A phenylalanine on one of the target's strands lay beside a helical face that carried leucines and a second phenylalanine, with charged residues around the rim. That was the site, and the target was the addiction module toxin RelE from an unclassified Candidatus Omnitrophota.

The target sequence: MRYQLVFTSRAKKDLNRLPASLLDRFTKAFEQIARDPYCGKALKGELHNLFSYRMGDYRIIYQIEKNKVTVIVLKIGHRKDVYK

The starting binder, a nanobody numbered sequentially along its chain: QVQLVETGGGLVQPGGSLRLSCTASGFTFDNVPITWYRQAPGKQRELVAVIFDSDDIKNYTDSVRGRFTISRDNTKNMVYLQMNSLKPEDTAVYYCNVLGSGSWGQGTQVTVSS

Here is the predicted structure of the unmutated complex.
């Protein structure tokens, strides 16, 4: 079963800023998240099933909506900045 | 029932141009990221271009940057890949896809040969 990916306006802008050399790796990461969204690391302290998927020095931050079989990609960024 | 259909492929000489089209029935492209992939014989499928929301938010793999243009026409529910300055290395079956969907159509063949 695959989850549908939905991207927030912030996540879309983040994607547009990524180095082009990483485009294929990020696409593969999204396909893996869609296939099994629990493959990411659960984040502490926040409600609503926040997860972080590691892609080199970058992180994909997303939320799982199990009832809708949907992953909401919230933001993408360098690990130093993405959690702020 | 949702189906993505690729059209516009063909045989062209090096330096030629083609425009590929991607359409769907059963859903609207407005808010979904659309990707173009290609697969040459004996090679893995590779990403070519992605358009996320509008013509302002899109990206390309390095081998096609400056030659290919992805665009979206929401009034026609279409996504396009304009391919200029085609090279033999661009020979492949081209597929459009909703990012992360894992569902692939039959694709459209592009052959660049002298």
């Amino acid at each position: 079963m695959r989850y549908q990916l939905v991207f927030t306006s912030r996540a879309k802008k983040d994607l547009n800023r990524l180095p082009a050399s990483l485009l294929d790796r990020f696409t593969k990461a999204f396909e893996q998240i869609a296939r099994d969204p629990y493959c990411g690391k659960a984040l502490k302290g926040e409600l609503h099933n926040l997860f972080s998927y590691r892609m080199g020095d970058y992180r994909i931050i997303y939320q799982i909506e199990k009832n809708k079989v949907t992953v909401i990609v919230l933001k993408i960024g360098h690990r130093k900045d993405v959690y702020k | 029932q949702v189906q993505l259909v690729e059209t516009g492929g063909g045989l062209v000489q090096p330096g030629g141009s083609l425009r590929l089209s991607c359409t769907a029935s059963g859903f609207t492209f407005d808010n979904v990221p659309i990707t173009w992939y290609r697969q040459a014989p004996g090679k893995q499928r590779e990403l070519v271009a992605v358009i996320f929301d509008s013509d302002d938010i899109k990206n390309y793999t390095d081998s096609v940057r400056g030659r290919f243009t992805i665009s979206r026409d929401n009034t026609k529910n279409m996504v396009y890949l304009q391919m200029n300055s085609l090279k033999p290395e661009d020979t492949a079956v081209y597929y459009c896809n909703v990012l992360g969907s894992g569902s692939w159509g039959q694709g459209t063949q592009v052959t660049v040969s002298s």

All the structures here were computed, as was the direction of every change in binding, and no measurement confirmed them.

That strand phenylalanine was the target's F7. At the start, the binder's CDR3 residue L99 lay against F7, T27 and F30, while in CDR2, F52 touched the target's L15 and D53 formed a salt bridge with K12. Each mutant was compared with the best design so far, which we'll call the template.

We began with L99I, which left predicted affinity essentially unchanged. Isoleucine kept T27 and F30 but let go of F7, and the framework's L47 lost T27. Apparently these losses cost little, but the template stayed.

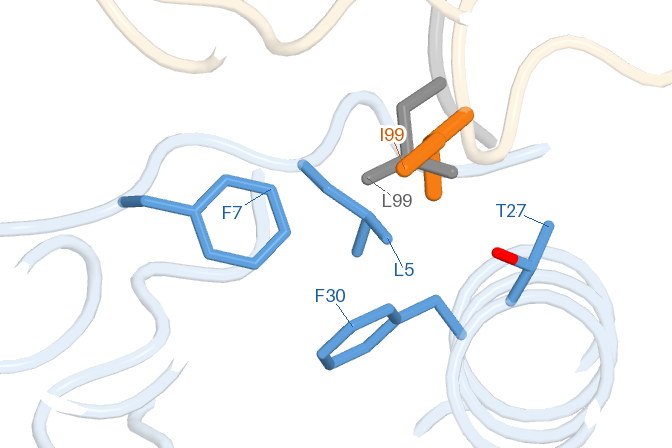
L99I near the target's L5, F7, T27 and F30, with the old side chain gray, the new one orange and target residues blue. The close-ups each come from a single predicted structure, whose polar contacts are dashed; the text follows the consensus of the predictions, so the two can differ.

G100W with G102Y, both in CDR3, ranked worse. Both glycines had grazed the target's R2, and G100 also lay near L5, E31 and A34. The mutant could not be placed reliably, perhaps because there was too little room for the added bulk.

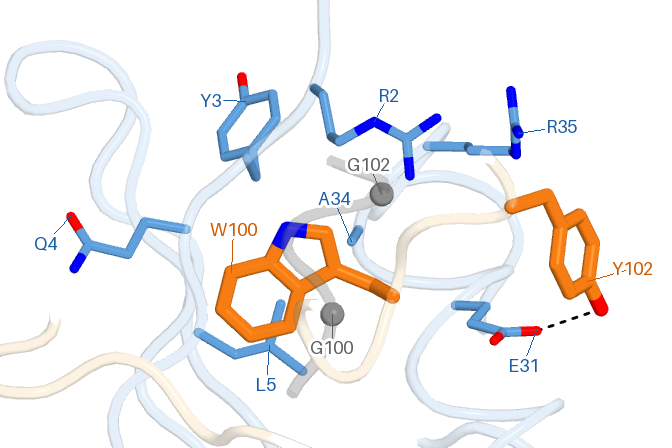
G100W and G102Y, with the target's R2, L5, E31 and R35 among the residues drawn.

Pairing L99F with G102Y was predicted to strengthen binding. The binder shifted, and F99 traded F7 and T27 for E31, kept F30 and made a backbone hydrogen bond to R2. Y102 settled against the target's R35, as aromatic rings often do with arginine, and the binder's F52 reached F7 and F30. This became the template. With Y102 accommodated here, tryptophan looked the likelier problem in the previous mutant.

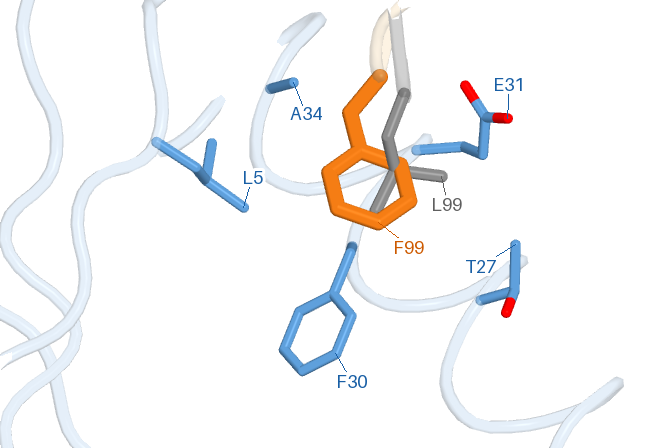
L99F near the target's T27, F30 and E31, with the old binder laid onto the new pose.

In CDR2, F52Y with N59E decreased predicted affinity. The binder sat differently: Y52 left F7, L15 and F30 for N16 and L23, hydrogen bonding to the backbone of L18 and A20, while residue 59 moved from L23 to A20. Those polar bonds may have been poor compensation for the hydrophobic contacts.

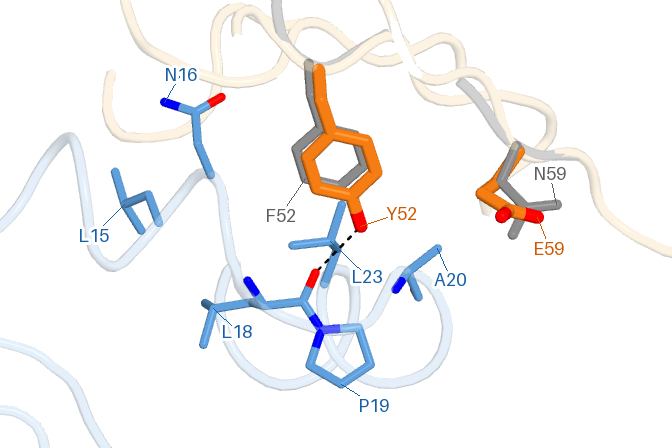
F52Y and N59E near the target's N16, L18, A20 and L23, with the old binder laid onto the new pose.

N59Y with F99Y ranked much worse. N59 had rested on the target's L23, and F99 on F30 and E31. With tyrosines at both positions there was no dependable model, so we could not tell which mattered.

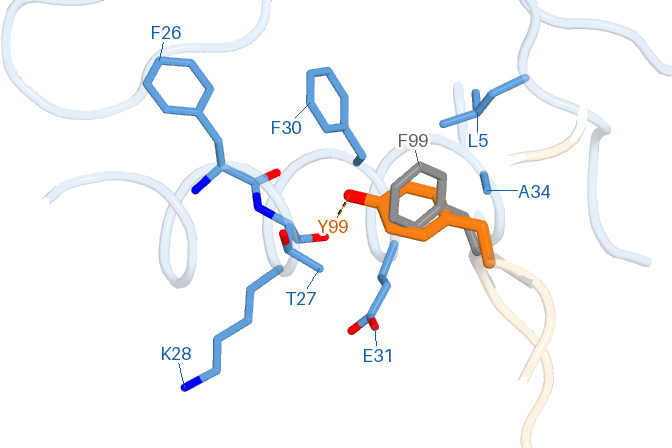
F99Y amid the target's L5, T27, F30 and E31.

P33Y in CDR1 with D56S in CDR2 was expected to be a far weaker binder. The proline had touched the target's F7, whereas D56 had no lasting contact. The complex was left uncertain, and crowding of F7 by the tyrosine was one possible reason.

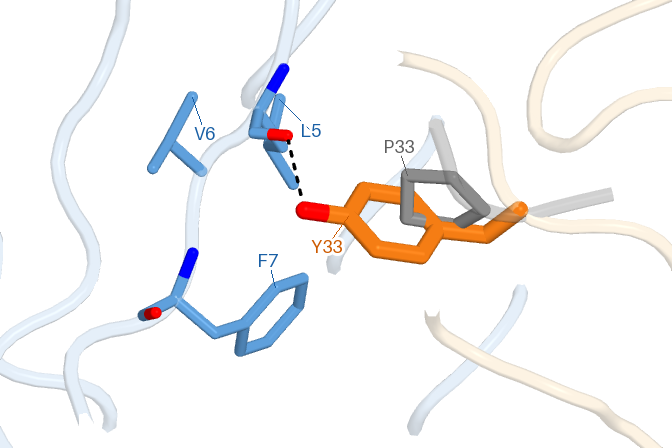
P33Y beside the target's L5, V6 and F7.

With P33A and S101E, predicted affinity increased. Alanine gave up the contact with F7, but the binder's F99 gained both F7 and T27. In CDR3, glutamate replaced a serine that had only skimmed the target, and formed a salt bridge with R2. Either substitution might have helped, and both went into the template.

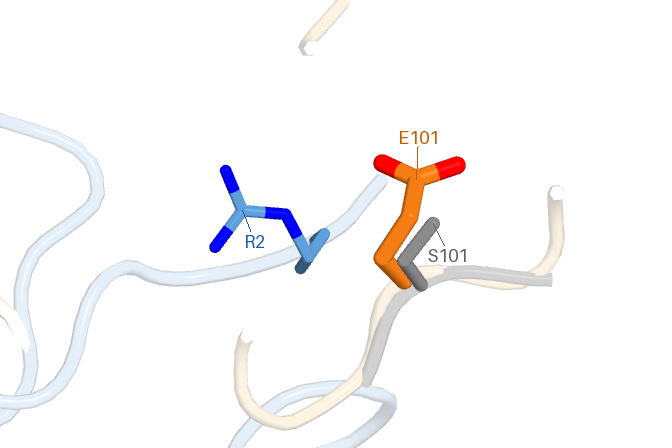
S101E beside the target's R2.

F99L with E101P was predicted to weaken binding greatly. Leucine held F7, T27 and F30 but lost E31. Proline touched E31 and bonded to R2 through its backbone, but the salt bridge was gone. So were the binder's G100 backbone hydrogen bonds to E31 and R35, and the Y102 contact with R35. New bonds from the binder's N31 apparently could not make up for this.

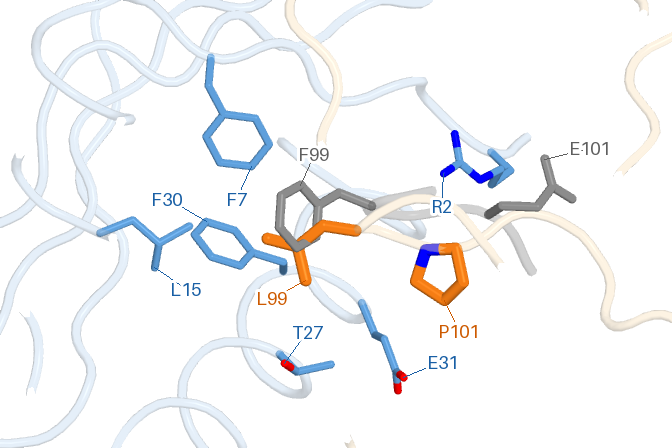
F99L and E101P near the target's R2, F7, F30 and E31, with the old binder laid onto the new pose.

T35V, in the binder's CDR1, ranked far worse and gave no trustworthy placement. The threonine had hardly reached the target's T27, so its contacts did not explain the loss from replacing a hydroxyl with a methyl.

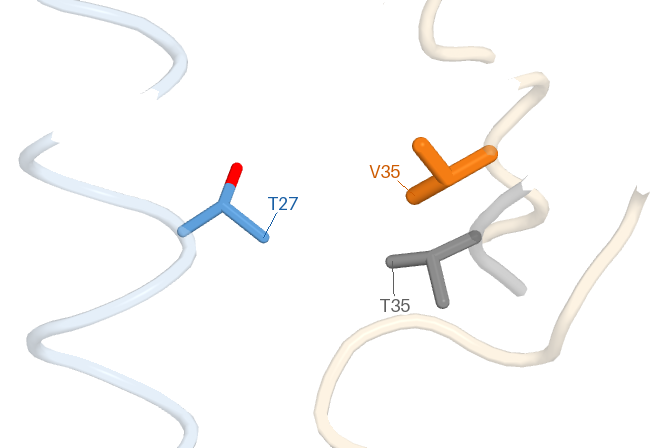
T35V near the target's T27.

F99Y alone sharply decreased predicted affinity. The phenylalanine had nestled among the target's F7, T27, F30 and E31, and the tyrosine mutant could not be positioned with confidence. The extra hydroxyl probably lacked room or a bonding partner there.

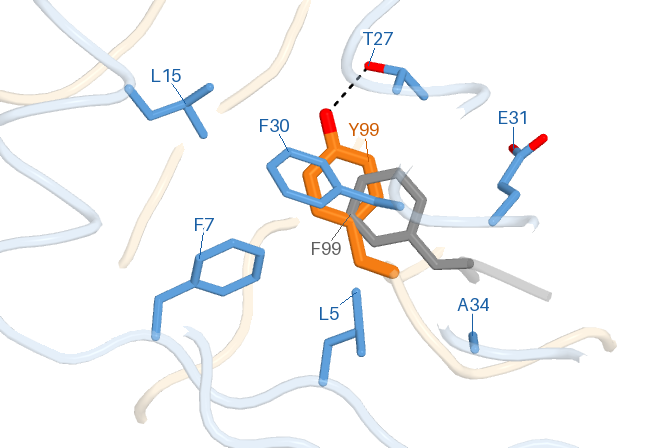
F99Y among the target's F7, T27, F30 and E31.

Next came F52Q with Y102G, expected to be a much weaker binder. One ring had covered the target's F7, L15 and F30, and the other R35. Without them, no convincing complex emerged.

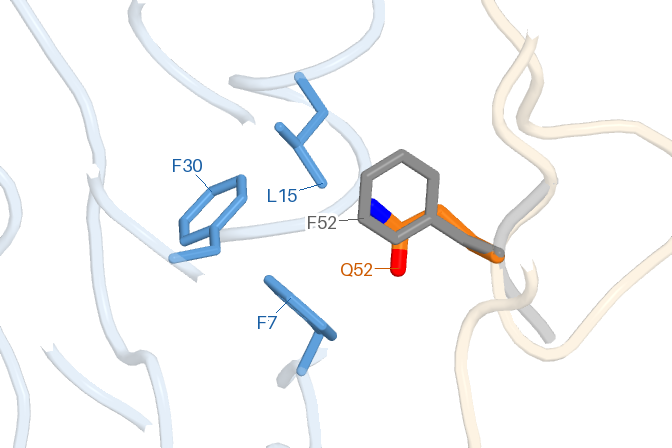
F52Q near the target's F7, L15 and F30, with the mutant laid onto the earlier design's pose.

Y102G by itself also ranked far worse. Glycine no longer reached the target's R35, the binder's G100 lost its bonds to E31 and R35, and F52 slipped off F30. The tyrosine thus seemed to steady the interface well beyond its own contact.

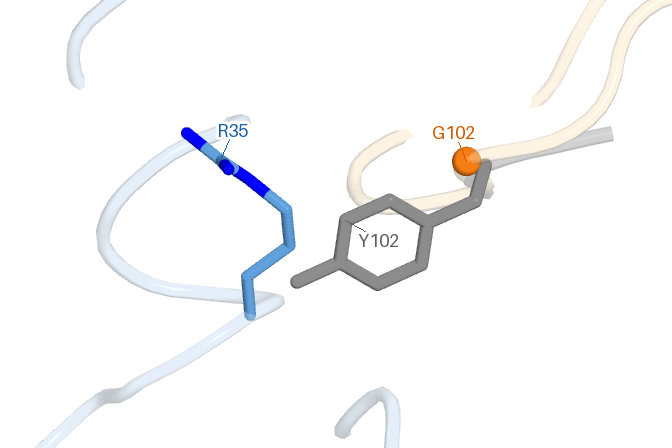
Y102G beside the target's R35.

For V50M in CDR2 with V98G in CDR3, predicted affinity fell steeply. Methionine touched the target's L15 where valine had touched L23, and glycine lost R2. The binder shifted, gaining hydrogen bonds to N16 and L5 but separating its F52 from F30. The small valines may have helped keep it seated.

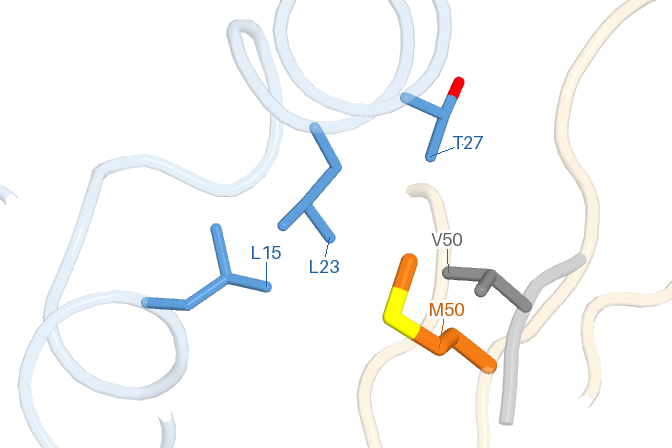
V50M near the target's L15, L23 and T27.

F52Y on its own was expected to be a stronger binder, and it became the template. The ring kept F7, L15 and F30, and the binder's G100 lost its bond to E31, so the contacts did not account for the gain. The earlier setback with this tyrosine may have come from N59E, or from the different template.

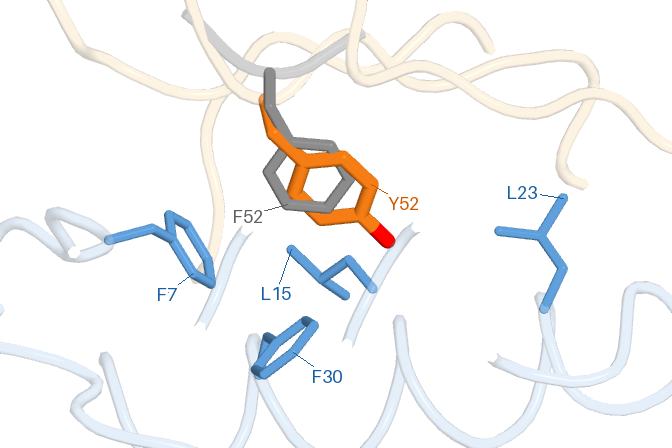
F52Y among the target's F7, L15, L23 and F30.

Y52M with I57H, both in CDR2, was predicted to weaken binding severely. Methionine replaced the ring on the target's F7, L15 and F30, and the more polar histidine replaced an isoleucine lying along K12 and L15. The placement was unreliable, possibly because too much hydrophobic fit had gone.

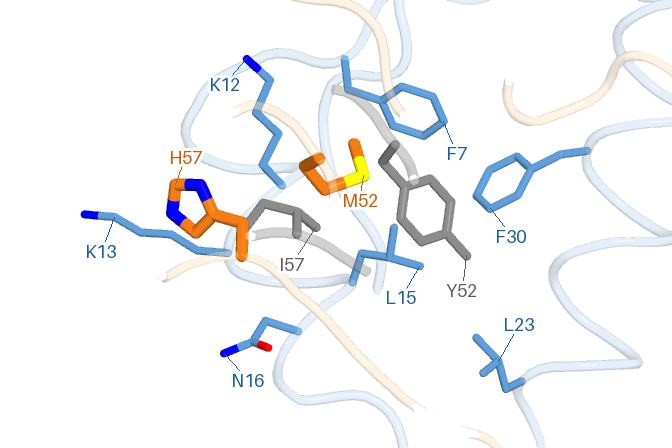
Y52M and I57H near the target's F7, K12, L15 and F30.

S54D, also in CDR2, ranked about level, and the template stayed. Neither side chain engaged the target consistently, so the added charge presumably had no partner. The binder's G100 regained its bond to E31, with no evident benefit.

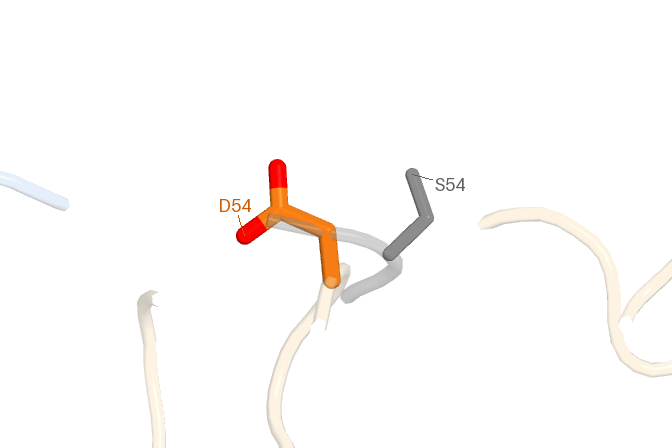
S54D, with no target residue close enough to be drawn.

Y52M with F99I ranked much worse. In a shifted pose, methionine kept the target's L15 and reached K12, but left F7 and F30. Isoleucine held those two while losing T27, E31 and the bond to R2. The framework's Y37 also switched its hydrogen bond from E31 to T27. Aliphatic chains seemed to fill this surface less well than the pair of rings.

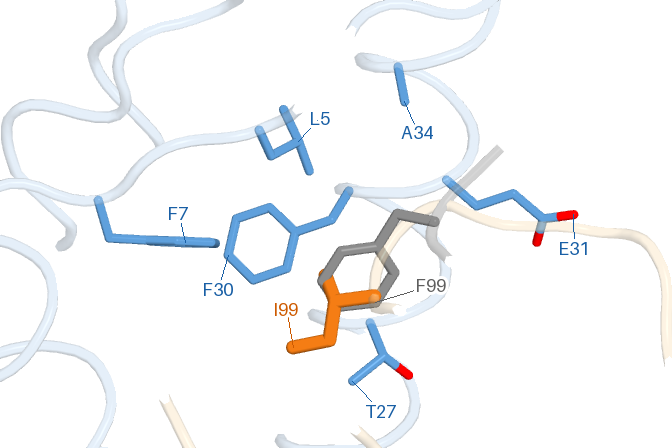
F99I near the target's F7, T27, F30 and E31.

G100N with Y102W brought a large decrease in predicted affinity. Both positions had engaged the target's R35, and neither new residue held any steady contact. The binder shifted, and its V98 and F99 lost R2. Perhaps the loop needed glycine's flexibility, or the larger ring did not fit.

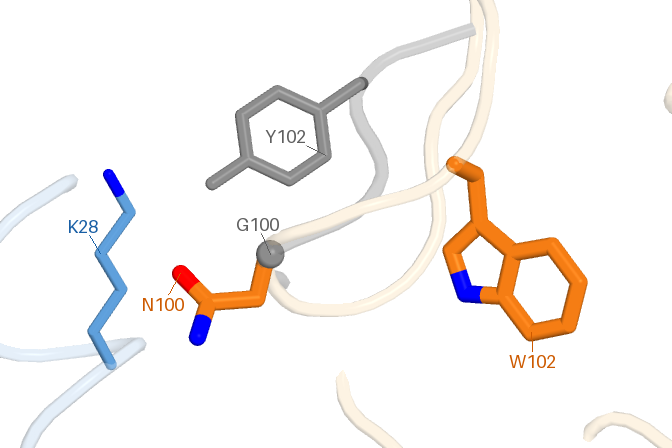
G100N and Y102W with the target's K28, the old binder laid onto the new pose.

The best design, then, carried P33A, F52Y, L99F, S101E and G102Y. It ranked far better than the start, and its interface was predicted with confidence.

Its sequence: QVQLVETGGGLVQPGGSLRLSCTASGFTFDNVAITWYRQAPGKQRELVAVIYDSDDIKNYTDSVRGRFTISRDNTKNMVYLQMNSLKPEDTAVYYCNVFGEYSWGQGTQVTVSS

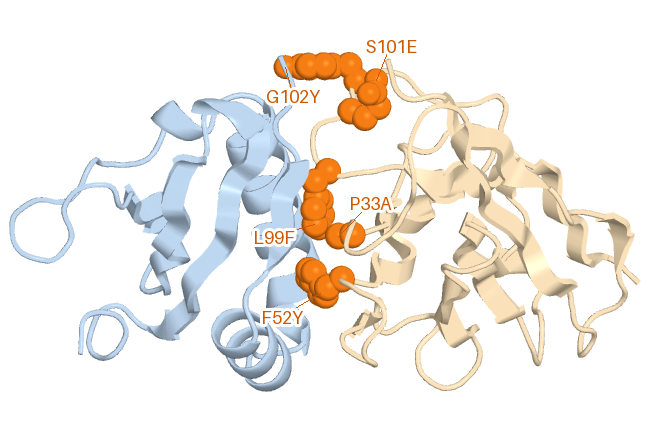
The final complex, with the target pale blue, the binder pale orange and side chains that differ from the start as orange spheres.

So what did this target want? The predictions favored two binder rings over its F7 and F30: phenylalanine at 99, and tyrosine, or less strongly phenylalanine, at 52, which also covered L15. They favored tyrosine at 102 against the target's R35, with glycine at 100 bonding to the same arginine through its backbone. Alanine at 33 and glutamate at 101 were favored as a pair, although the salt bridge to R2 was not evident in the final model. Around this core, the binder's D53 and D55 paired with K12, Y37 bonded to E31, and L47, I57 and V98 supplied nonpolar contact.

The predictions argued against tyrosine at the binder's position 99, glycine at 102 and valine at 35. With less certainty, since these came in pairs, they also disfavored non-aromatic residues at 52, larger side chains at 33, 50 and 100, and replacing N59.